Designing a minibinder against TsaE

The target is the tRNA threonylcarbamoyladenosine biosynthesis protein TsaE from Anaerolineae.

Target sequence: MDFISHSEAQTRRFGARLGKLLQGGEVIALQGALGSGKTRWVQGLALGLGVQEPVTSPTFTLIHEYHGRHTLYHIDMYRITQLAEALDLGLEDYLYGEGVCVIEWAERIAAALPRDHLWITFYHLDETKRRIVMHAAGDQHLKLLKEFQRLAFSMPVGHPS

Starting binder sequence: MRRKSSYRGPSVEEFEERVAALSEEKAERFLKLLTALFKNYIESLQRRGKPIPAEPLDPRFFEDIRNRSESAKEAIVATYKAERELKASLQ

The two are predicted to dock like this:
């Protein structure tokens, strides 16, 4: 699935639509340059999960935990500099657990992701527009992506949420 | 969860104790994760023009670790030792 978001608000709205569909146990890998829309997408996911806490961009925290219909684990792989940190954090437990796992800079661990996952790539087009490419692997995430596509076609492009 | 800028990590002995507590299934999953992270670290060093020993650059390096190990846990510990040796060589 390949589409254009025309604003940060629209990116957050698309994230919220996906968040409403989450059942728990999803692994959502995010790839893209700094400022490409990943954080806005996560803010949307949290909104769709009913998270009441503010969702902020991590600066010094490797894993943020948010509580909604499901627990959302927001993981930033950019910040891991030593192998022992992965053991200390229990990263494999998040990847194979029952919560929703959303991973920024996931290309660092692409070969280690569960076979059933959703991969989302964000590209800059201009100051306001982003290209969002979504690829699902495995039955759970293929079903999720099909449902998301159906909802995305029902929503006006470019409207603030 | 927050990490300090001066994080040095556990000794090999401390790390091995932590790895011993993993189930076999978790150890296999963790080994894949460590291998991916170490490969990514090596690629980062290459992009930055750092001198890298020949061993971790060999395309069979991680396969050789796995083949000489009797378990995923042993391979995990060997991979951690290799990371520490690599980081020490860059000082």
């Amino acid at each position: 699935m390949d589409f254009i978001s025309h604003s940060e608000a629209q990116t957050r709205r698309f994230g919220a639509r996906l968040g409403k569909l989450l059942q728990g146990g999803e692994v959502i890998a995010l790839q893209g340059a700094l400022g490409s829309g990943k954080t806005r997408w996560v803010q949307g996911l949290a909104l769709g999960l009913g998270v009441q806490e503010p969702v902020t961009s991590p600066t010094f925290t490797l894993i943020h935990e948010y509580h909604g219909r499901h627990t959302l684990y927001h993981i930033d792989m950019y910040r891991i500099t030593q192998l022992a940190e992965a053991l200390d954090l229990g990263l494999e437990d998040y990847l194979y657990g029952e919560g929703v796992c959303v991973i920024e800079w996931a290309e660092r661990i692409a070969a280690a992701l569960p076979r059933d996952h959703l991969w989302i790539t964000f590209y800059h087009l201009d100051e306001t527009k982003r290209r969002i490419v979504m690829h699902a692997a495995g039955d759970q995430h293929l079903k999720l992506l099909k449902e998301f596509q159906r909802l995305a076609f029902s929503m006006p492009v470019g409207h603030p949420s | 969860m927050r990490r300090k800028s001066s994080y040095r990590g556990p000794s090999v002995e401390e790390f091995e104790e932590r790895v011993a507590a993993l189930s076999e299934e978790k150890a296999e999953r963790f080994l894949k994760l460590l291998t991916a992270l170490f490969k990514n670290y090596i690629e980062s060093l290459q992009r930055r023009g750092k001198p890298i020993p020949a061993e971790p650059l060999d395309p069979r390096f991680f396969e050789d670790i796995r083949n000489r190990s009797e378990s995923a846990k042993e391979a995990i510990v060997a991979t951690y030792k290799a990371e520490r040796e690599l980081k020490a060589s860059l000082q």

All structures and changes in binding described here are computed predictions, not measurements.

Problem. Each mutant of the binder is compared with the reference, the best design so far, initially the starting sequence. Binder Gly9 lies in a loop and grazes target Gln82. What does Gly9Ala do?

Solution. It is expected to help, and becomes the reference. Ala9 still only grazes Gln82, but binder Arg2 now meets target Leu89, and binder Lys4 bonds to target Glu85 and the Arg79 backbone. Replacing flexible glycine may steady the loop.

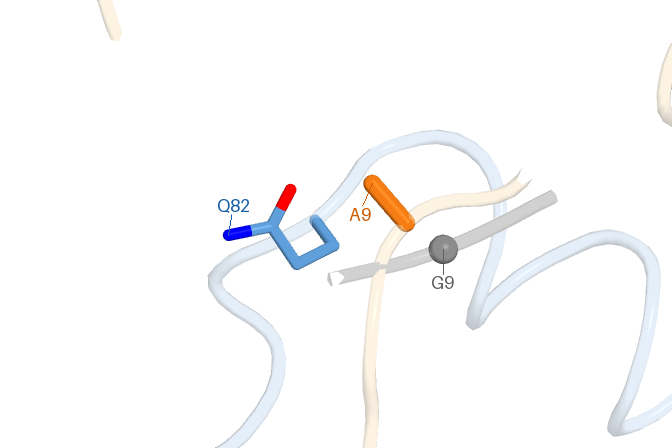
Gly9Ala beside target Gln82, with the old side chain in gray, the new one in orange and target residues in blue. The close-ups each come from a single predicted structure, whose polar contacts are dashed; the discussion ignores those that don't recur across predictions.

Problem. Binder Arg18 forms a salt bridge with target Asp88, Arg29 rests on target Tyr96, and Thr79 brushes target Leu83. How does Arg18Lys/Arg29Phe/Thr79Ile fare?

Solution. Predicted affinity is higher, and all three substitutions are kept. Lys18 preserves the bridge and adds target Leu87, while Ile79 remains peripheral. Phe29 spreads across target Leu91, Glu92, Leu95, Tyr96 and Ala112. A ring plausibly suits this largely nonpolar patch, though its contribution is not isolated.

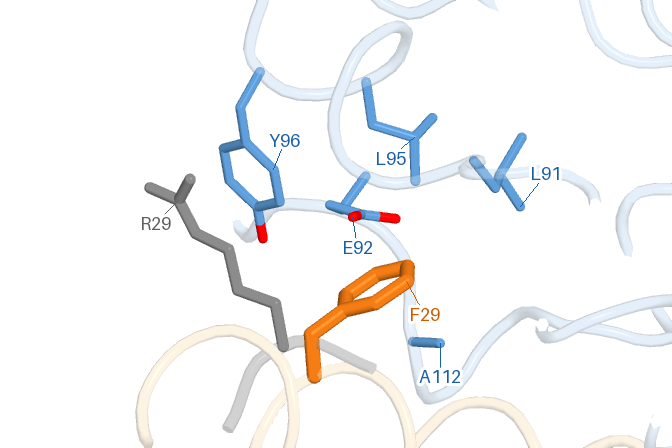
Arg29Phe with target Leu91, Glu92, Leu95, Tyr96 and Ala112.

Problem. Binder Arg3 lightly touches target Phe60, Thr61, Leu62 and Leu89. What follows from Arg3Pro?

Solution. Predicted binding hardly changes, so the reference stands. Pro3 skims only Phe60, suggesting that the arginine's glancing contacts contribute little.

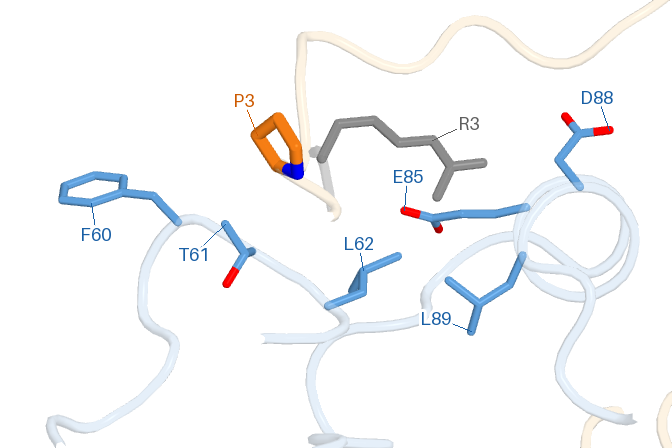
Arg3Pro with target Phe60, Thr61, Leu62, Glu85, Asp88 and Leu89.

Problem. Binder Arg8 has no lasting target contact, Leu34 leans on target Leu83, and Asn40 hydrogen-bonds to target Arg108. Does Arg8Pro/Leu34Ala/Asn40Ser help or hurt?

Solution. The combination is expected to help and becomes the reference. Ala34 still reaches Leu83, Ser40 retains the hydrogen bond, and Pro8 brushes target Gln82, to which binder Tyr7 gains a backbone hydrogen bond. A stiffer loop or a closer fit of smaller side chains could be responsible.

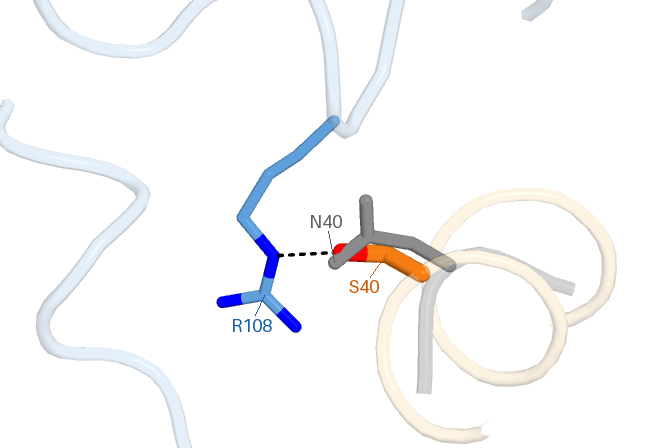
Asn40Ser with target Arg108.

Problem. Binder Phe15, Leu22 and Phe30 all contact target Leu87, with Phe15 also on target Ala84 and Phe30 on target Ala86. What about Phe15Leu/Leu22Phe/Phe30His?

Solution. Predicted affinity stays about level, and the mutant is set aside. Leu15 makes only faint contact, Phe22 holds Leu87, and His30 trades Ala86 for a hydrogen bond to target Glu92. Binder Lys26 loses its salt bridge to target Asp93. Gains and losses may cancel.

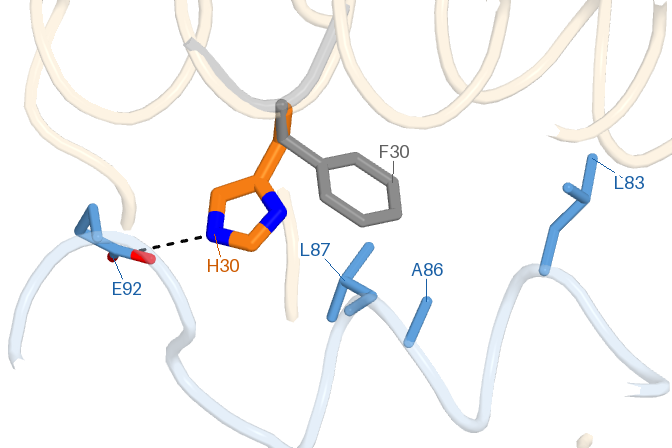
Phe30His with target Leu83, Ala86, Leu87 and Glu92.

Problem. Binder Tyr80, in the fourth helix, sits at the fringe of target Leu83 and Ala84. What happens with Tyr80Glu?

Solution. It is expected to hurt badly and is discarded. No reliable bound arrangement emerges, which the tyrosine's light contacts do not explain. Perhaps the ring supports the binder's fold, or a charge is unwelcome beside these nonpolar residues.

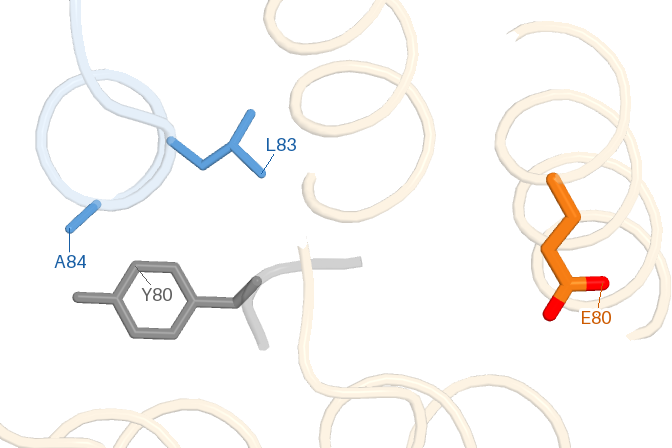
Tyr80Glu, laid onto the earlier design's pose, with target Leu83 and Ala84.

Problem. Binder Tyr7 lies against target Gln82, Ala84 and Glu85, and hydrogen-bonds to Gln82 and Asp88. Binder Ala34 and Glu83 touch target Leu83, with Glu83 also bonding to its backbone. Where does Tyr7Leu/Ala34Val/Glu83Leu lead?

Solution. Predicted affinity is much lower, and the reference stays. Leu7 keeps only the backbone bond to Gln82. Val34 and the binder's new Leu83 both touch target Leu83, but the glutamate's hydrogen bond is gone. Losing polar anchors probably costs something, since leucine's side chain cannot replace them, but the blame cannot be divided here.

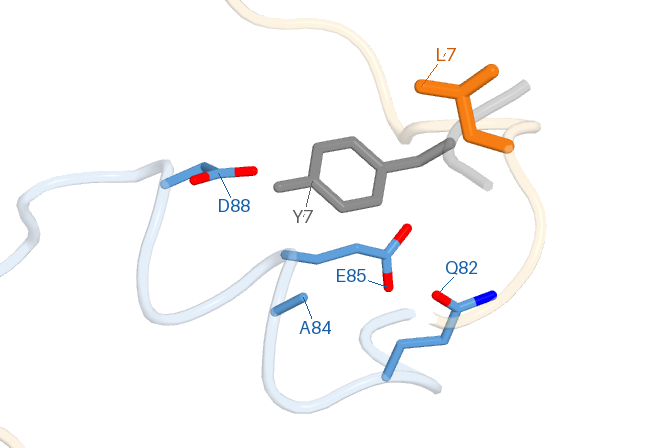
Tyr7Leu with target Gln82, Ala84, Glu85 and Asp88.

Problem. Binder Lys32, in the second helix, rests against target Ala112. What is the effect of Lys32Ile?

Solution. This substitution is expected to help, and joins the reference. Ile32 covers target Ala111 as well as Ala112. Alanines offer methyl groups and no charge to pair with, so a branched hydrocarbon likely suits them better than lysine.

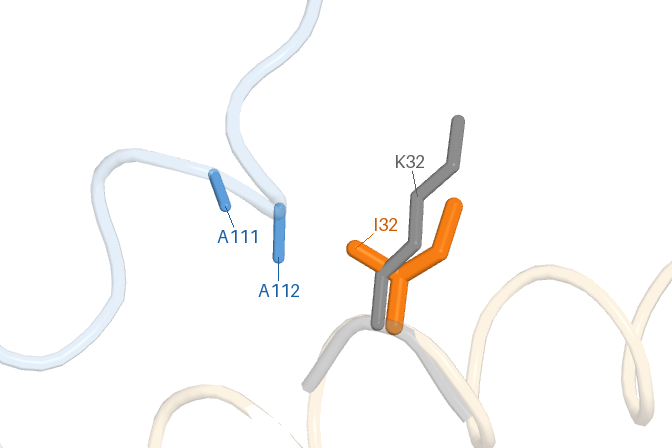
Lys32Ile with target Ala111 and Ala112.

Problem. Binder Ser5 has no persistent partner, Lys26 pairs with target Asp93, and Phe30 lies over target Ala86 and Leu87. How does Ser5Ala/Lys26Arg/Phe30Ile compare?

Solution. Predicted affinity is lower, so none is kept. Ala5 stays free, and Arg26 bridges both target Glu92 and Asp93. However, Ile30 loses Ala86, and binder Leu37 and Ile79 leave target Leu83. Poorer nonpolar packing may outweigh the added salt bridge.

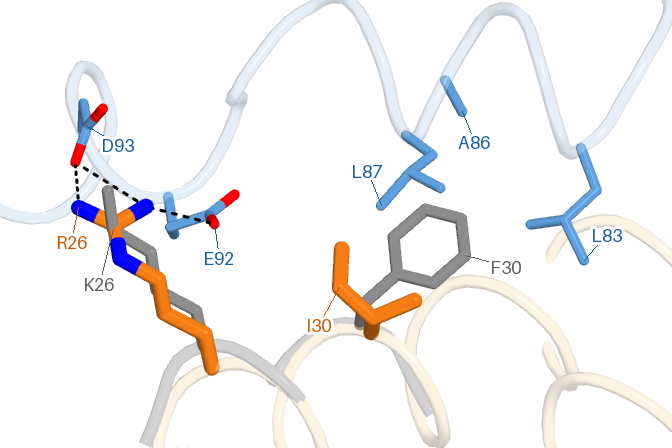
Lys26Arg and Phe30Ile with target Leu83, Ala86, Leu87, Glu92 and Asp93.

Problem. Binder Leu33 nestles among target Leu91, Ile109 and Ala112. What does Leu33Arg bring?

Solution. The prediction is a steep fall in affinity, and Leu33 stays. Arg33 leaves Leu91 and Ile109, lying instead along target Glu92, Leu95 and Ala112. Binder Phe29 also loses Leu91 and Leu95. The charged group apparently avoids the hydrophobic site and disturbs its neighbor.

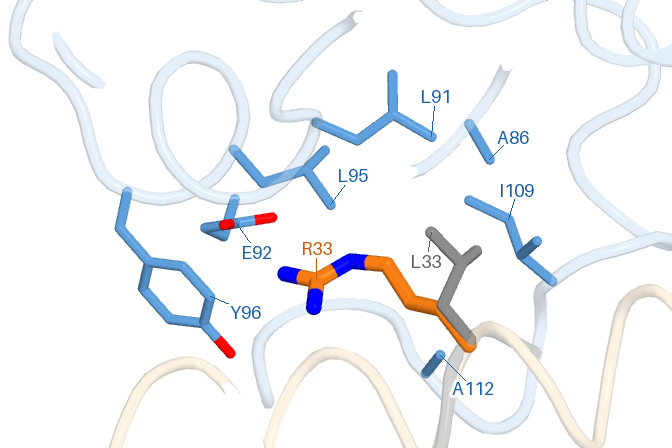
Leu33Arg with target Ala86, Leu91, Glu92, Leu95, Tyr96, Ile109 and Ala112.

Problem. Binder Ser5 is unengaged, Pro10 sits on target Ala84, and Leu33 touches target Leu91, Ile109 and Ala112. What comes of Ser5Val/Pro10Asp/Leu33Phe?

Solution. Together they are expected to hurt, and are dropped. Neither Val5 nor Asp10 holds the target, whereas Phe33 keeps the leucine's partners and adds target Met77 and Ala86. The ring may crowd the site, or losing the proline's contact and rigidity may be the cost.

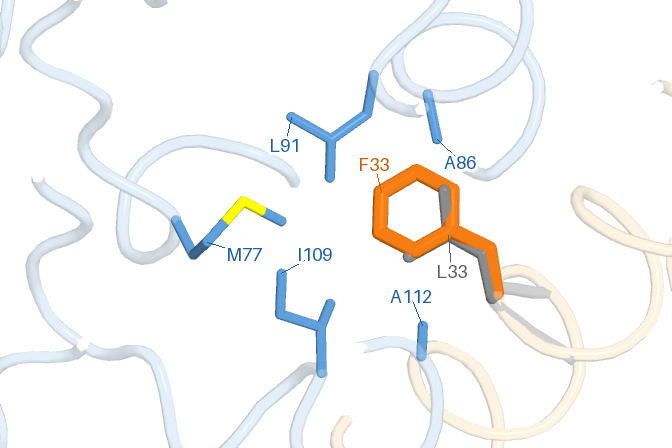
Leu33Phe with target Met77, Ala86, Leu91, Ile109 and Ala112.

Problem. In the current reference, binder Arg3 just skims target Phe60. Does Arg3Val change anything?

Solution. Predicted affinity is essentially the same, and Arg3 remains. Val3 grazes target Arg79 instead. As with proline, the result suggests a loosely attached position.

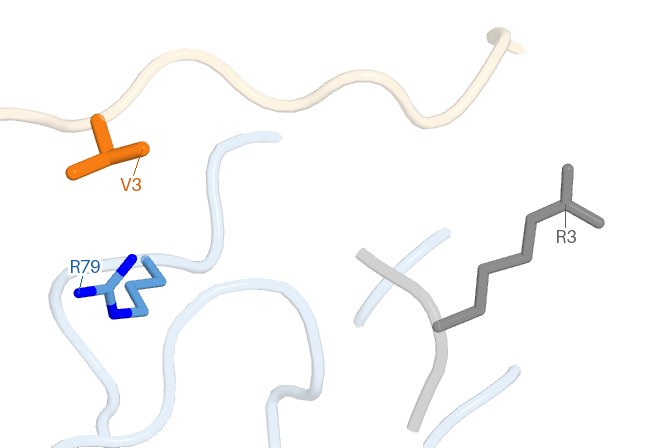
Arg3Val with target Arg79, the old binder laid onto the new pose.

Problem. Binder Ala34 touches target Leu83. What does Ala34Val do on its own?

Solution. It lowers predicted affinity and is not adopted. Val34 still meets Leu83, but binder Ile79 loses that contact. Valine's branching, close to the backbone and less favorable in helices, may disturb the fit. The drop is smaller than with Tyr7Leu/Ala34Val/Glu83Leu, hinting that one or both other substitutions also cost something there.

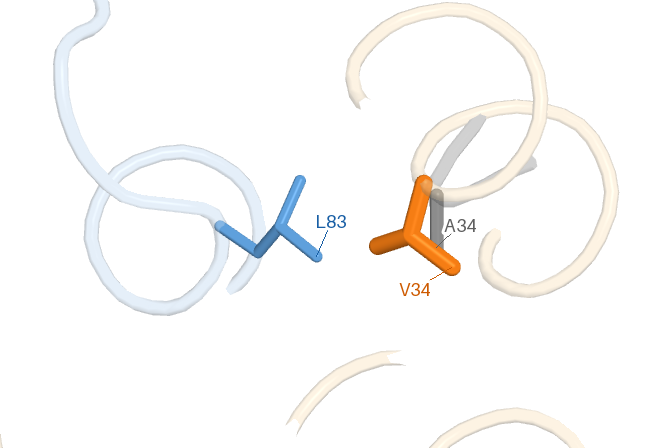
Ala34Val with target Leu83.

Problem. Binder Ser5 makes no consistent contact with the target. How does Ser5His fare?

Solution. It is expected to make little difference, leaving the reference unchanged. His5 finds no partner either, like alanine and valine before it, so this position probably lies outside the interface.

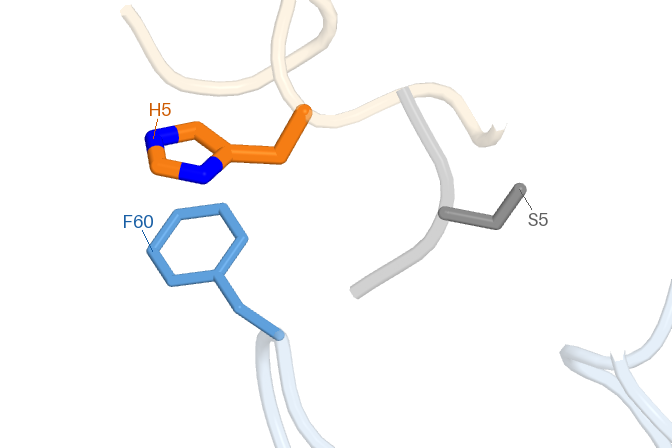
Ser5His with target Phe60, the old binder laid onto the new pose.

Problem. Binder Arg2 brushes target Thr61, Leu62 and Asp88, Lys26 pairs with target Asp93, and Leu37 lies against target Leu83, Arg108 and Ile109. What results from Arg2Glu/Lys26Arg/Leu37Glu?

Solution. The mutant is expected to hurt greatly and is rejected. Glu2 disengages, while Arg26 keeps the Asp93 bridge. Glu37 abandons the leucine's partners and only grazes target Thr81. Binder Ser40 also loses target Arg108, and binder Leu33 loses target Leu91. A charge at the largely hydrophobic site of residue 37 is the likeliest cause, though it is not tested alone.

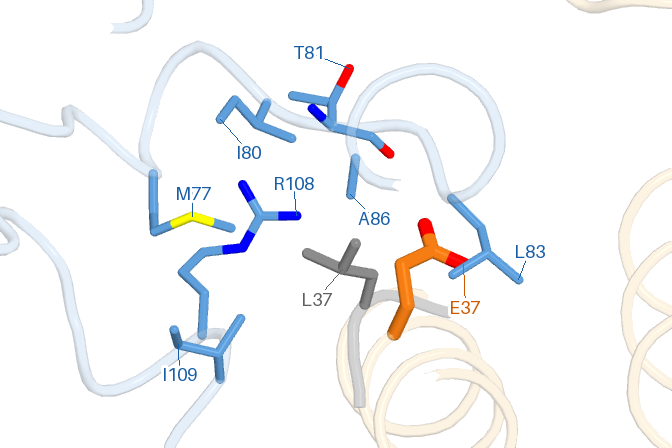
Leu37Glu with target Met77, Ile80, Thr81, Leu83, Ala86, Arg108 and Ile109.

The best design overall carries Arg8Pro/Gly9Ala/Arg18Lys/Arg29Phe/Lys32Ile/Leu34Ala/Asn40Ser/Thr79Ile. Its predicted affinity is far higher than that of the start, and its interface is modelled with confidence.

Final binder sequence: MRRKSSYPAPSVEEFEEKVAALSEEKAEFFLILATALFKSYIESLQRRGKPIPAEPLDPRFFEDIRNRSESAKEAIVAIYKAERELKASLQ

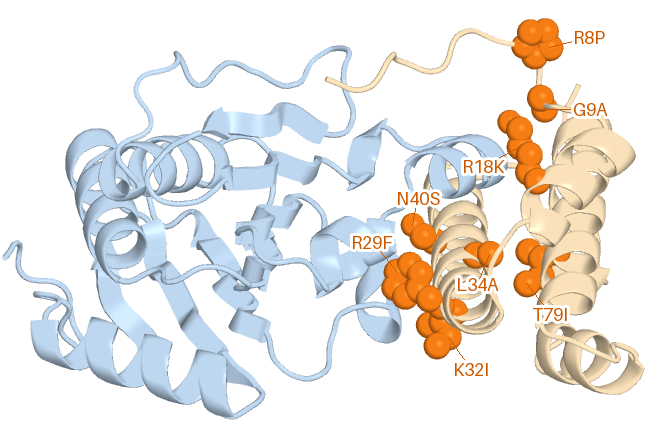
The final complex, with the target in pale blue, the binder in pale orange and side chains that differ from the start as orange spheres.

For this target, the predictions favor a hydrophobic face on the binder's second helix. Phe29 covers the patch around target Leu95 and Tyr96, Phe30 covers Ala86 and Leu87, and Ile32 covers Ala111 and Ala112. Binder Leu33 and Leu37 occupy the surface formed by target Leu83, Leu91 and Ile109, with alanine preferred to valine at binder position 34. Binder Pro10, Phe15 and Leu22 add nonpolar contact around target Ala84 and Leu87.

The favored designs surround this core with polar partners: binder Lys18 and Lys26 for target Asp88 and Asp93, Ser40 for target Arg108, and Glu83 and Lys87 for the backbone of target Leu83 and Thr81. They also prefer alanine to glycine at binder position 9, while positions 3 and 5 appear tolerant. The predictions argue against arginine at binder position 33, glutamate in place of Tyr80 and, less certainly, a charge at 37 or removing Tyr7 and Glu83 together.